Scientist: The target is a cupin domain-containing protein from Bacillota, and the site spans several strands and nearby loops.

The target sequence is: MKDVKDQIGFYPVEGTKGREAKLFYKLNDENGLKMISGKRTPALLSIWCSNDLVQFGTIKILSGGAGPWQTEYDRHKGDAVFYIAEGTLTFFLKERKETYVVQQGDFMFIPEGEDYKIINYYAGTAKAVFAIAPQF

The starting 64-residue minibinder is: GMKEKVYKIKKVLEEHGMEADDPAQFLLEILDEGDVEKALKTIRKIMEYMPPKVKREIEEVLNQ

In silico complex, binder last:
Amino acid sequence: MKDVKDQIGFYPVEGTKGREAKLFYKLNDENGLKMISGKRTPALLSIWCSNDLVQFGTIKILSGGAGPWQTEYDRHKGDAVFYIAEGTLTFFLKERKETYVVQQGDFMFIPEGEDYKIINYYAGTAKAVFAIAPQF
Amino acid sequence: GMKEKVYKIKKVLEEHGMEADDPAQFLLEILDEGDVEKALKTIRKIMEYMPPKVKREIEEVLNQ
């Protein structure tokens, strides 16, 4: 399997190239760039688009697990928004020592550079749709 | 004290297959700043929608 990290920023095509060619495409979870990460239980990522301007995809976190990555906390060079499509997720904000329990139908905004972690303390798998601008 | 309760809550989470190290550290740091009320509020917020058995076990720890 190709190293998925080599495709971050270039999926489905490199951003400048796609814009110059005026490429349009329909995306779905089945066509996404697949990653498995997380702590304690798998966090399943599907990245639908990742280029120099935007990253968009889904993450599923099984009950009891933490994400998005295996490390202590994550941070991004751009702003991130999570929409909770299924279940509930608790967000931990490291610097502010704040927590947010974000339920289905709600959003969570993470400013660039902020350290955060997501844990699923609740029954069932949680699914969030995320957008990050710019990509990882 | 409250730090002892955080360690007991960590064990409850571990016994139920839940990530426990990071939240325990998070709570201990709040307690190191002396803010017991914030630590309690955080615990109660997180546990509100947990499965009933886990919620009861954490409540038992908090009432010790």
């Amino acid at each position: 399997m190709k190293d998925v990290k080599d495709q971050i920023g270039f999926y489905p095509v490199e951003g400048t190239k796609g814009r110059e060619a005026k490429l349009f495409y329909k995306l779905n979870d089945e066509n996404g760039l697949k990653m498995i990460s997380g702590k304690r239980t798998p966090a399943l990522l599907s990245i639908w688009c990742s280029n120099d301007l935007v990253q968009f995809g889904t993450i599923k976190i099984l009950s009891g697990g933490a994400g998005p990555w295996q490390t202590e906390y994550d941070r991004h060079k751009g702003d991130a928004v999570f929409y909770i499509a299924e279940g509930t997720l608790t967000f931990f904000l490291k610097e502010r020592k704040e927590t947010y329990v974000v339920q289905q139908g709600d959003f969570m905004f993470i400013p660039e550079g902020e350290d955060y972690k997501i844990i699923n303390y609740y029954a069932g798998t949680a699914k969030a749709v995320f957008a990050i601008a710019p990509q990882f | 004290g409250m730090k002892e309760k955080v360690y007991k809550i960590k064990k409850v989470l571990e016994e139920h297959g839940m990530e426990a190290d990071d939240p325990a550290q998070f709570l201990l740091e709040i307690l190191d700043e002396g803010d017991v009320e914030k630590a309690l509020k955080t615990i109660r917020k997180i546990m509100e929608y947990m499965p009933p058995k886990v919620k009861r076990e954490i409540e038992e720890v908090l009432n010790q």

Colleague: Every structure and outcome here is a model's prediction, not a laboratory measurement. Each mutant is compared with the template, the best design so far.

Scientist: What happens with binder mutations G17T, E19L, E33Q and K45Y?

Colleague: Gly17 grazes the target, Glu19 and Glu33 form salt bridges with target Lys39 and Lys97, and Lys45 hydrogen-bonds to target Thr99's backbone. Predicted affinity falls sharply. The binder sits differently, with Tyr45 against target Pro42, Leu44 and Leu62. Losing both acids may unseat it, but no mutation is isolated.

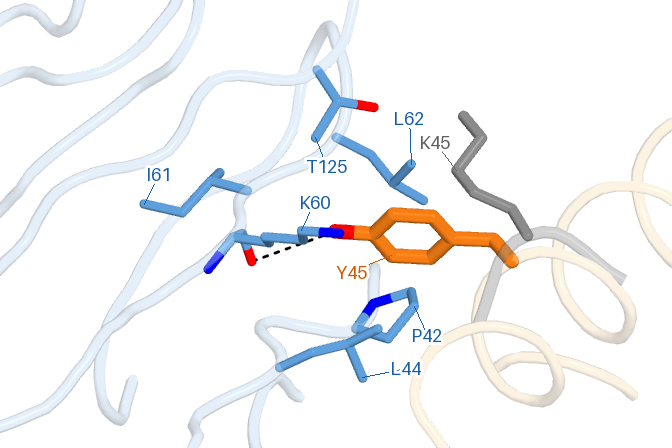
K45Y is overlaid near target Pro42, Leu44 and Leu62, with the old side chain gray, the new orange and target residues blue. These views use one predicted model apiece and draw its polar contacts as dashes; the description keeps to bonds found in a majority of the models.

Scientist: And E19R, P23A, E29R and K45A?

Colleague: Besides those Glu19 and Lys45 contacts, Pro23 rests on target Phe92, Ile119 and Tyr121, while Glu29 skims target Lys97. This mutant is far less likely to bind, by the model, and has no reliable placement. The arginines may repel the target's lysines.

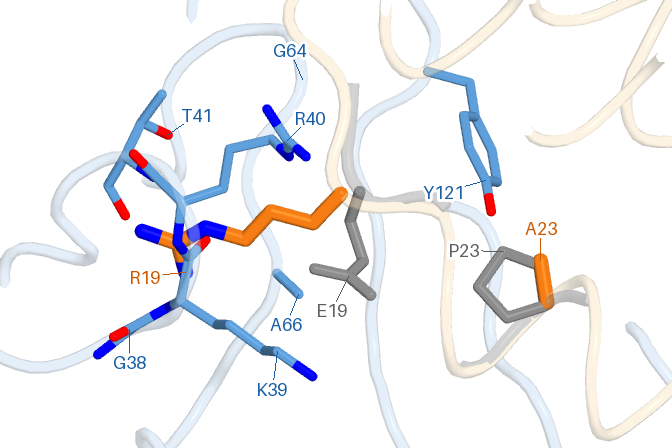
E19R and P23A are superimposed on the template's pose, near target Lys39, Arg40 and Tyr121.

Scientist: What about L13Y with I46L?

Colleague: Both original residues touch target Tyr121, and Ile46 also meets target Phe92 and Tyr122. The mutant ranks lower. Tyr13 keeps its contact, but Leu46 trades the target tyrosines for Thr90 and Thr99, perhaps loosening the aromatic packing.

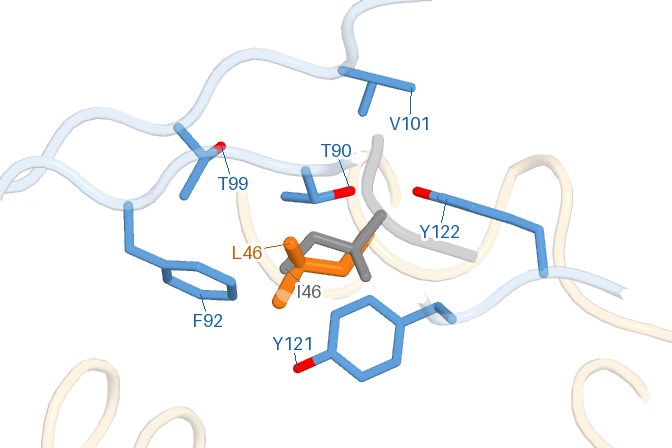
I46L is shown with target Thr90, Phe92, Thr99 and Tyr121.

Scientist: How do L13F, D22E, P23V and M50S fare?

Colleague: Leu13, Pro23 and Met50 all touch target Tyr121, while Asp22 pairs with target Lys39 and Lys117. The combination is predicted to destabilize the complex. Glu22 makes neither salt bridge, Val23 misses target Ile119, and Ser50 swaps packing for a hydrogen bond to Tyr121's backbone. Any of these losses could contribute.

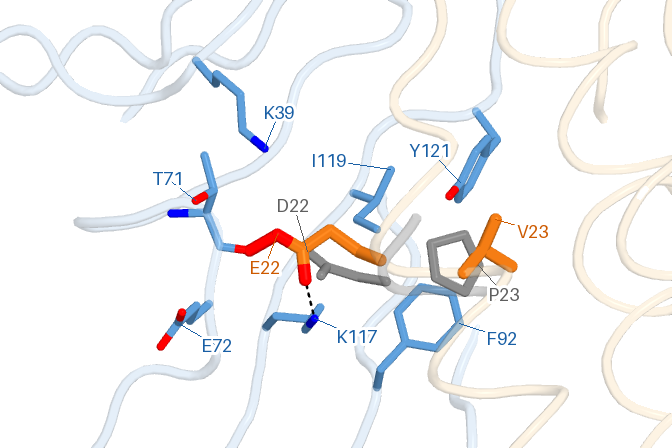
D22E and P23V appear beside target Lys39, Phe92 and Lys117.

Scientist: What does E14Y do alone?

Colleague: Glu14, in the first helix, only brushes target Arg40. Predicted affinity is about unchanged. Tyrosine lies against that arginine but apparently adds little, so the template stays.

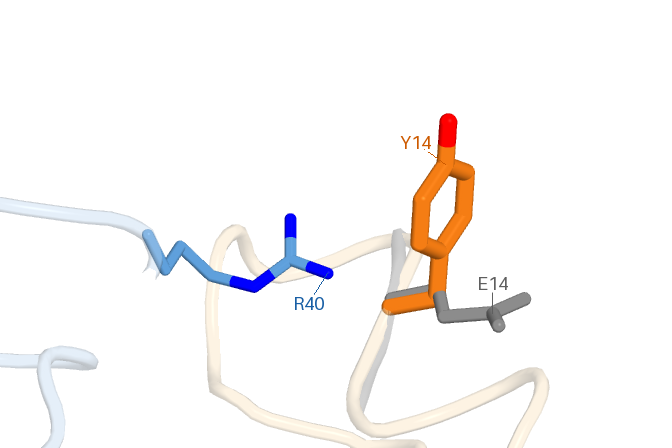
E14Y is drawn with target Arg40.

Scientist: And D22N with M50V?

Colleague: Asp22 bridges the two target lysines, and Met50 leans on target Tyr121 and Tyr122. This is expected to be a weaker binder. Asn22 reaches target Tyr73 and Glu72's backbone, while Val50 keeps only Tyr121. The gains may not repay the lost salt bridges and packing.

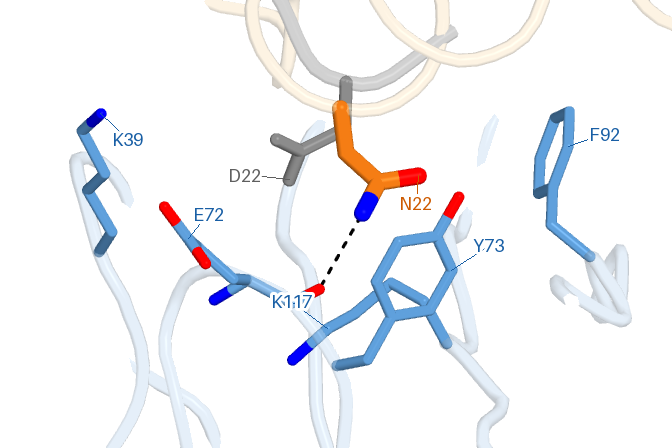
D22N is shown among target Lys39, Glu72, Tyr73 and Lys117.

Scientist: What follows from E14D, F26W, Y49M and M50E?

Colleague: Glu14 is peripheral, but Phe26 nestles against target Phe92 and Lys97 through Thr99, and Tyr49 and Met50 touch target Tyr122. The mutant ranks far lower, and the model cannot place it with confidence. Crowding by tryptophan or a charge beside the target tyrosines might be responsible.

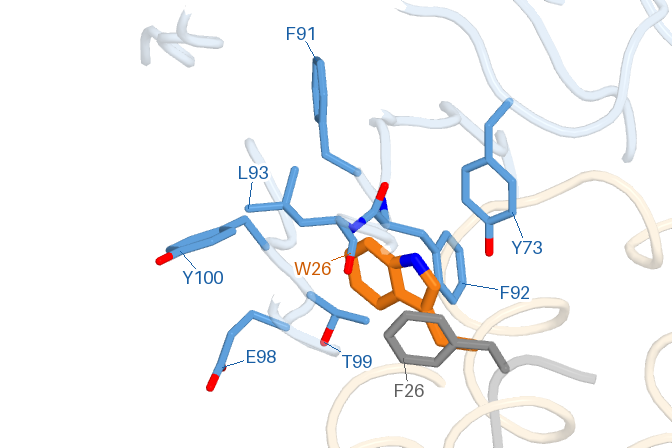
F26W is superimposed on the template's pose, near target Phe92, Glu98 and Thr99.

Scientist: What about D22I?

Colleague: Asp22, in the second helix, pairs with target Lys39 and Lys117. The mutation is predicted to stabilize the complex and enters the template. Isoleucine contacts target Glu72, Tyr73, Lys117 and Ile119. Covering a ring and hydrocarbon side chains seems worth more here than salt bridges, which compete with water.

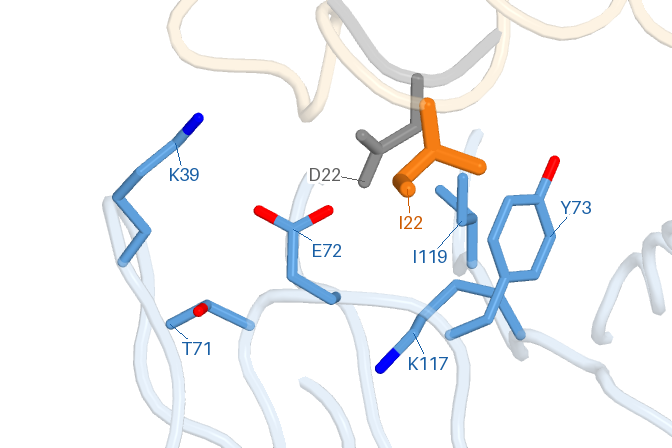
D22I appears with target Glu72, Tyr73, Lys117 and Ile119.

Scientist: And E14D, H16N, Q25N and L40E?

Colleague: Glu14 grazes target Arg40, and the others make no lasting contact. Predicted affinity rises, so all four carry forward. None of the replacements steadily touches the target in this prediction, so contacts do not explain the gain.

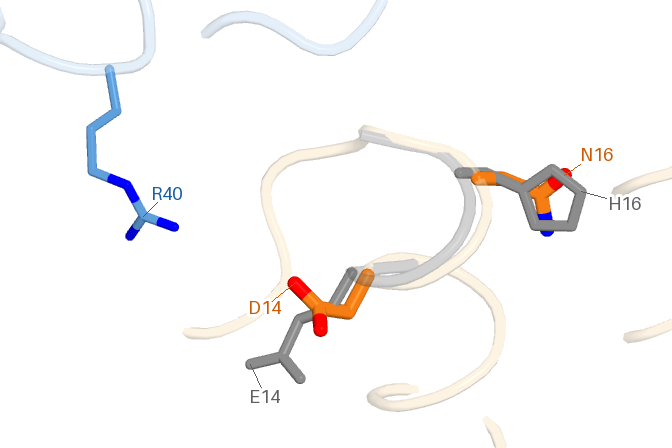
E14D and H16N are drawn with target Arg40.

Scientist: How does E19I fare?

Colleague: Glu19, in a loop, touches target Ala66 and Ile119, and its backbone hydrogen-bonds to target Gly64 and Tyr121. The mutant ranks lower. Ile19 keeps Gly64 and Ala66 but loses the other two, and binder Leu13 and Met18 also leave Tyr121. The branched side chain may shift the loop.

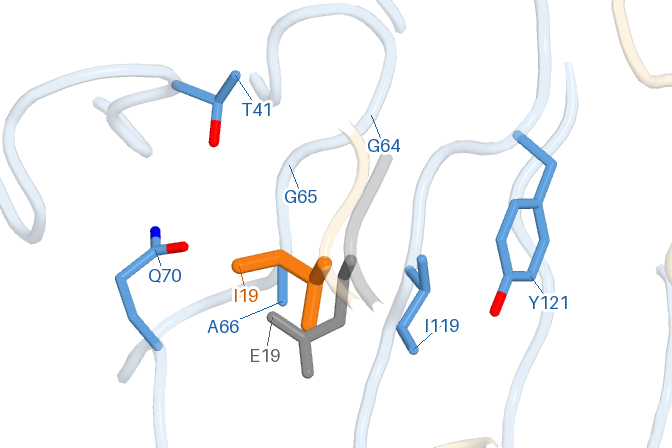
E19I is shown near target Gly64, Ala66, Ile119 and Tyr121.

Scientist: What does K45M do?

Colleague: Lys45, in the third helix, bonds to target Thr99's backbone and touches target Val101. The ranking hardly moves, and the template stays. Methionine packs against Thr99 instead, and gains and losses elsewhere seem to cancel.

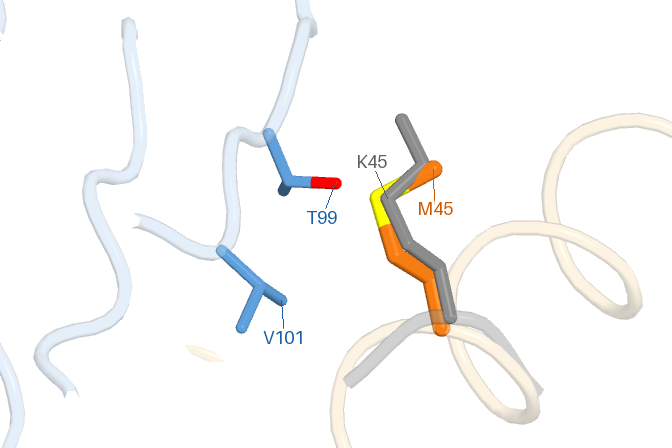
K45M appears beside target Thr99 and Val101.

Scientist: And I22R?

Colleague: Ile22 covers target Tyr73, Lys117 and Ile119. A much weaker binder is expected. Arginine hydrogen-bonds to the target backbone from Gln70 to Glu72, but abandons Tyr73 and Ile119 and brings positive charge close to Lys117. Repulsion and lost packing probably outweigh the new bonds.

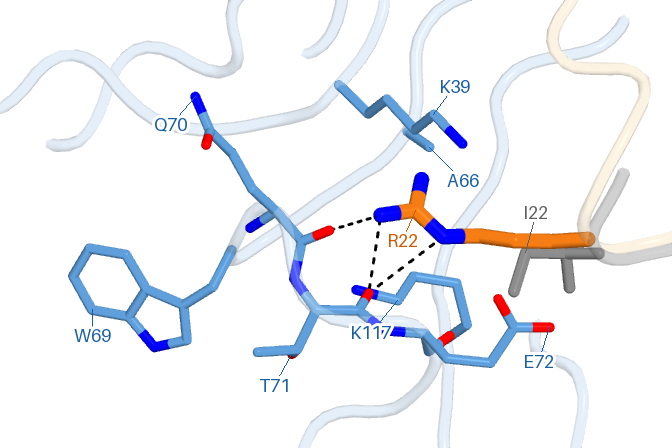
I22R is drawn with target Gln70, Thr71, Glu72 and Lys117.

Scientist: What about E29D with Y49P?

Colleague: Glu29 skims target Lys97, and Tyr49, in a loop, touches target Gln103 and Tyr122. The mutant is more likely to bind, by the model, and becomes the template. Asp29 remains marginal, while Pro49 settles against target Thr88, Val101 and Tyr121. Proline's compact ring may fit better, though its effect is not isolated.

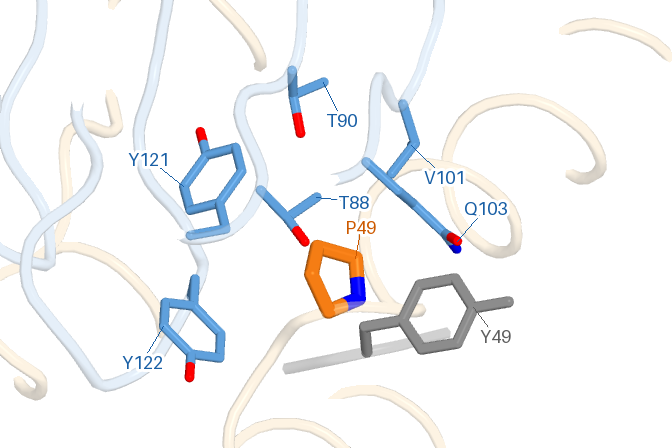
Y49P is shown among target Thr88, Val101, Tyr121 and Tyr122.

Scientist: What happens with E19G and K38E?

Colleague: In this template Glu19 pairs with target Lys39, while Lys38 lies along target Lys97 and bonds to its backbone. Predicted affinity falls steeply. Gly19 retains only backbone hydrogen bonds, and Glu38 loses steady contact, so two separate attachments probably weaken together.

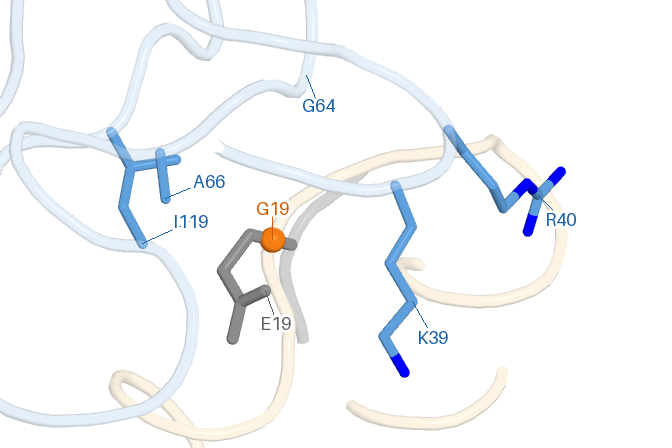
E19G appears near target Lys39, Gly64, Ala66 and Ile119.

Scientist: And F26N with K45F?

Colleague: Phe26 spans target Phe92 and Lys97 through Thr99, and Lys45 holds that threonine's backbone. The pair is predicted to destabilize the complex greatly. Asn26 keeps only Phe92, and Phe45 touches target Val101 instead of Thr99. Since position 45 tolerates methionine, losing the ring at 26 is the likelier cause, though unproven.

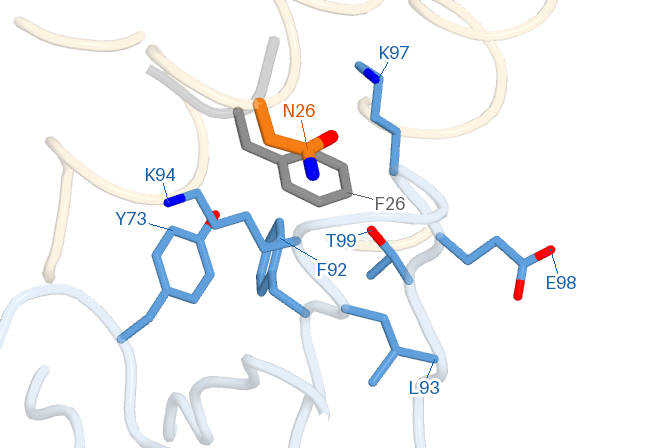
F26N is drawn with target Phe92, Lys97, Glu98 and Thr99.

Scientist: How does I46V fare?

Colleague: Ile46 rests on target Phe92 and Thr99. The mutant ranks about level, leaving the template unchanged. Valine keeps both contacts and adds target Tyr121, suggesting that a smaller side chain with the same branching suffices.

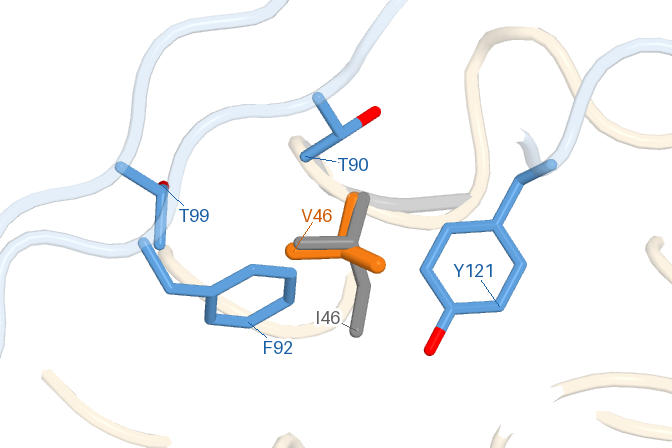
I46V is shown beside target Phe92, Thr99 and Tyr121.

Scientist: Which design is best overall?

Colleague: The one carrying E14D, H16N, D22I, Q25N, E29D, L40E and Y49P. It ranks far higher than the start, with a confidently predicted interface in which Asp14 now pairs with target Arg40.

Its sequence is: GMKEKVYKIKKVLDENGMEADIPANFLLDILDEGDVEKAEKTIRKIMEPMPPKVKREIEEVLNQ

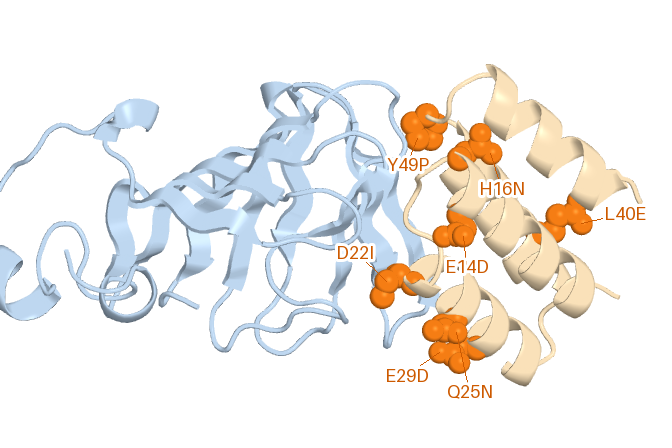
The final complex shows the target in pale blue, the binder in pale orange and the mutated side chains as orange spheres.

Scientist: What does this target want from a binder?

Colleague: The predictions favor nonpolar cover over target Tyr73, Phe92, Ile119 and Tyr121. On the binder, that means isoleucine at 22, the clearest single gain, and isoleucine or valine at 46. Phe26, Pro49 and Met50 also look suitable, though their evidence comes from combined mutations.

Around that patch, the model favors binder Glu19 near target Lys39, and probably binder Glu33 and Lys38 against target Lys97. Position 45 accepts lysine or methionine. The predictions argue against arginine at 22 and isoleucine at 19 and, less certainly, against resizing the ring at 26 or making 50 polar.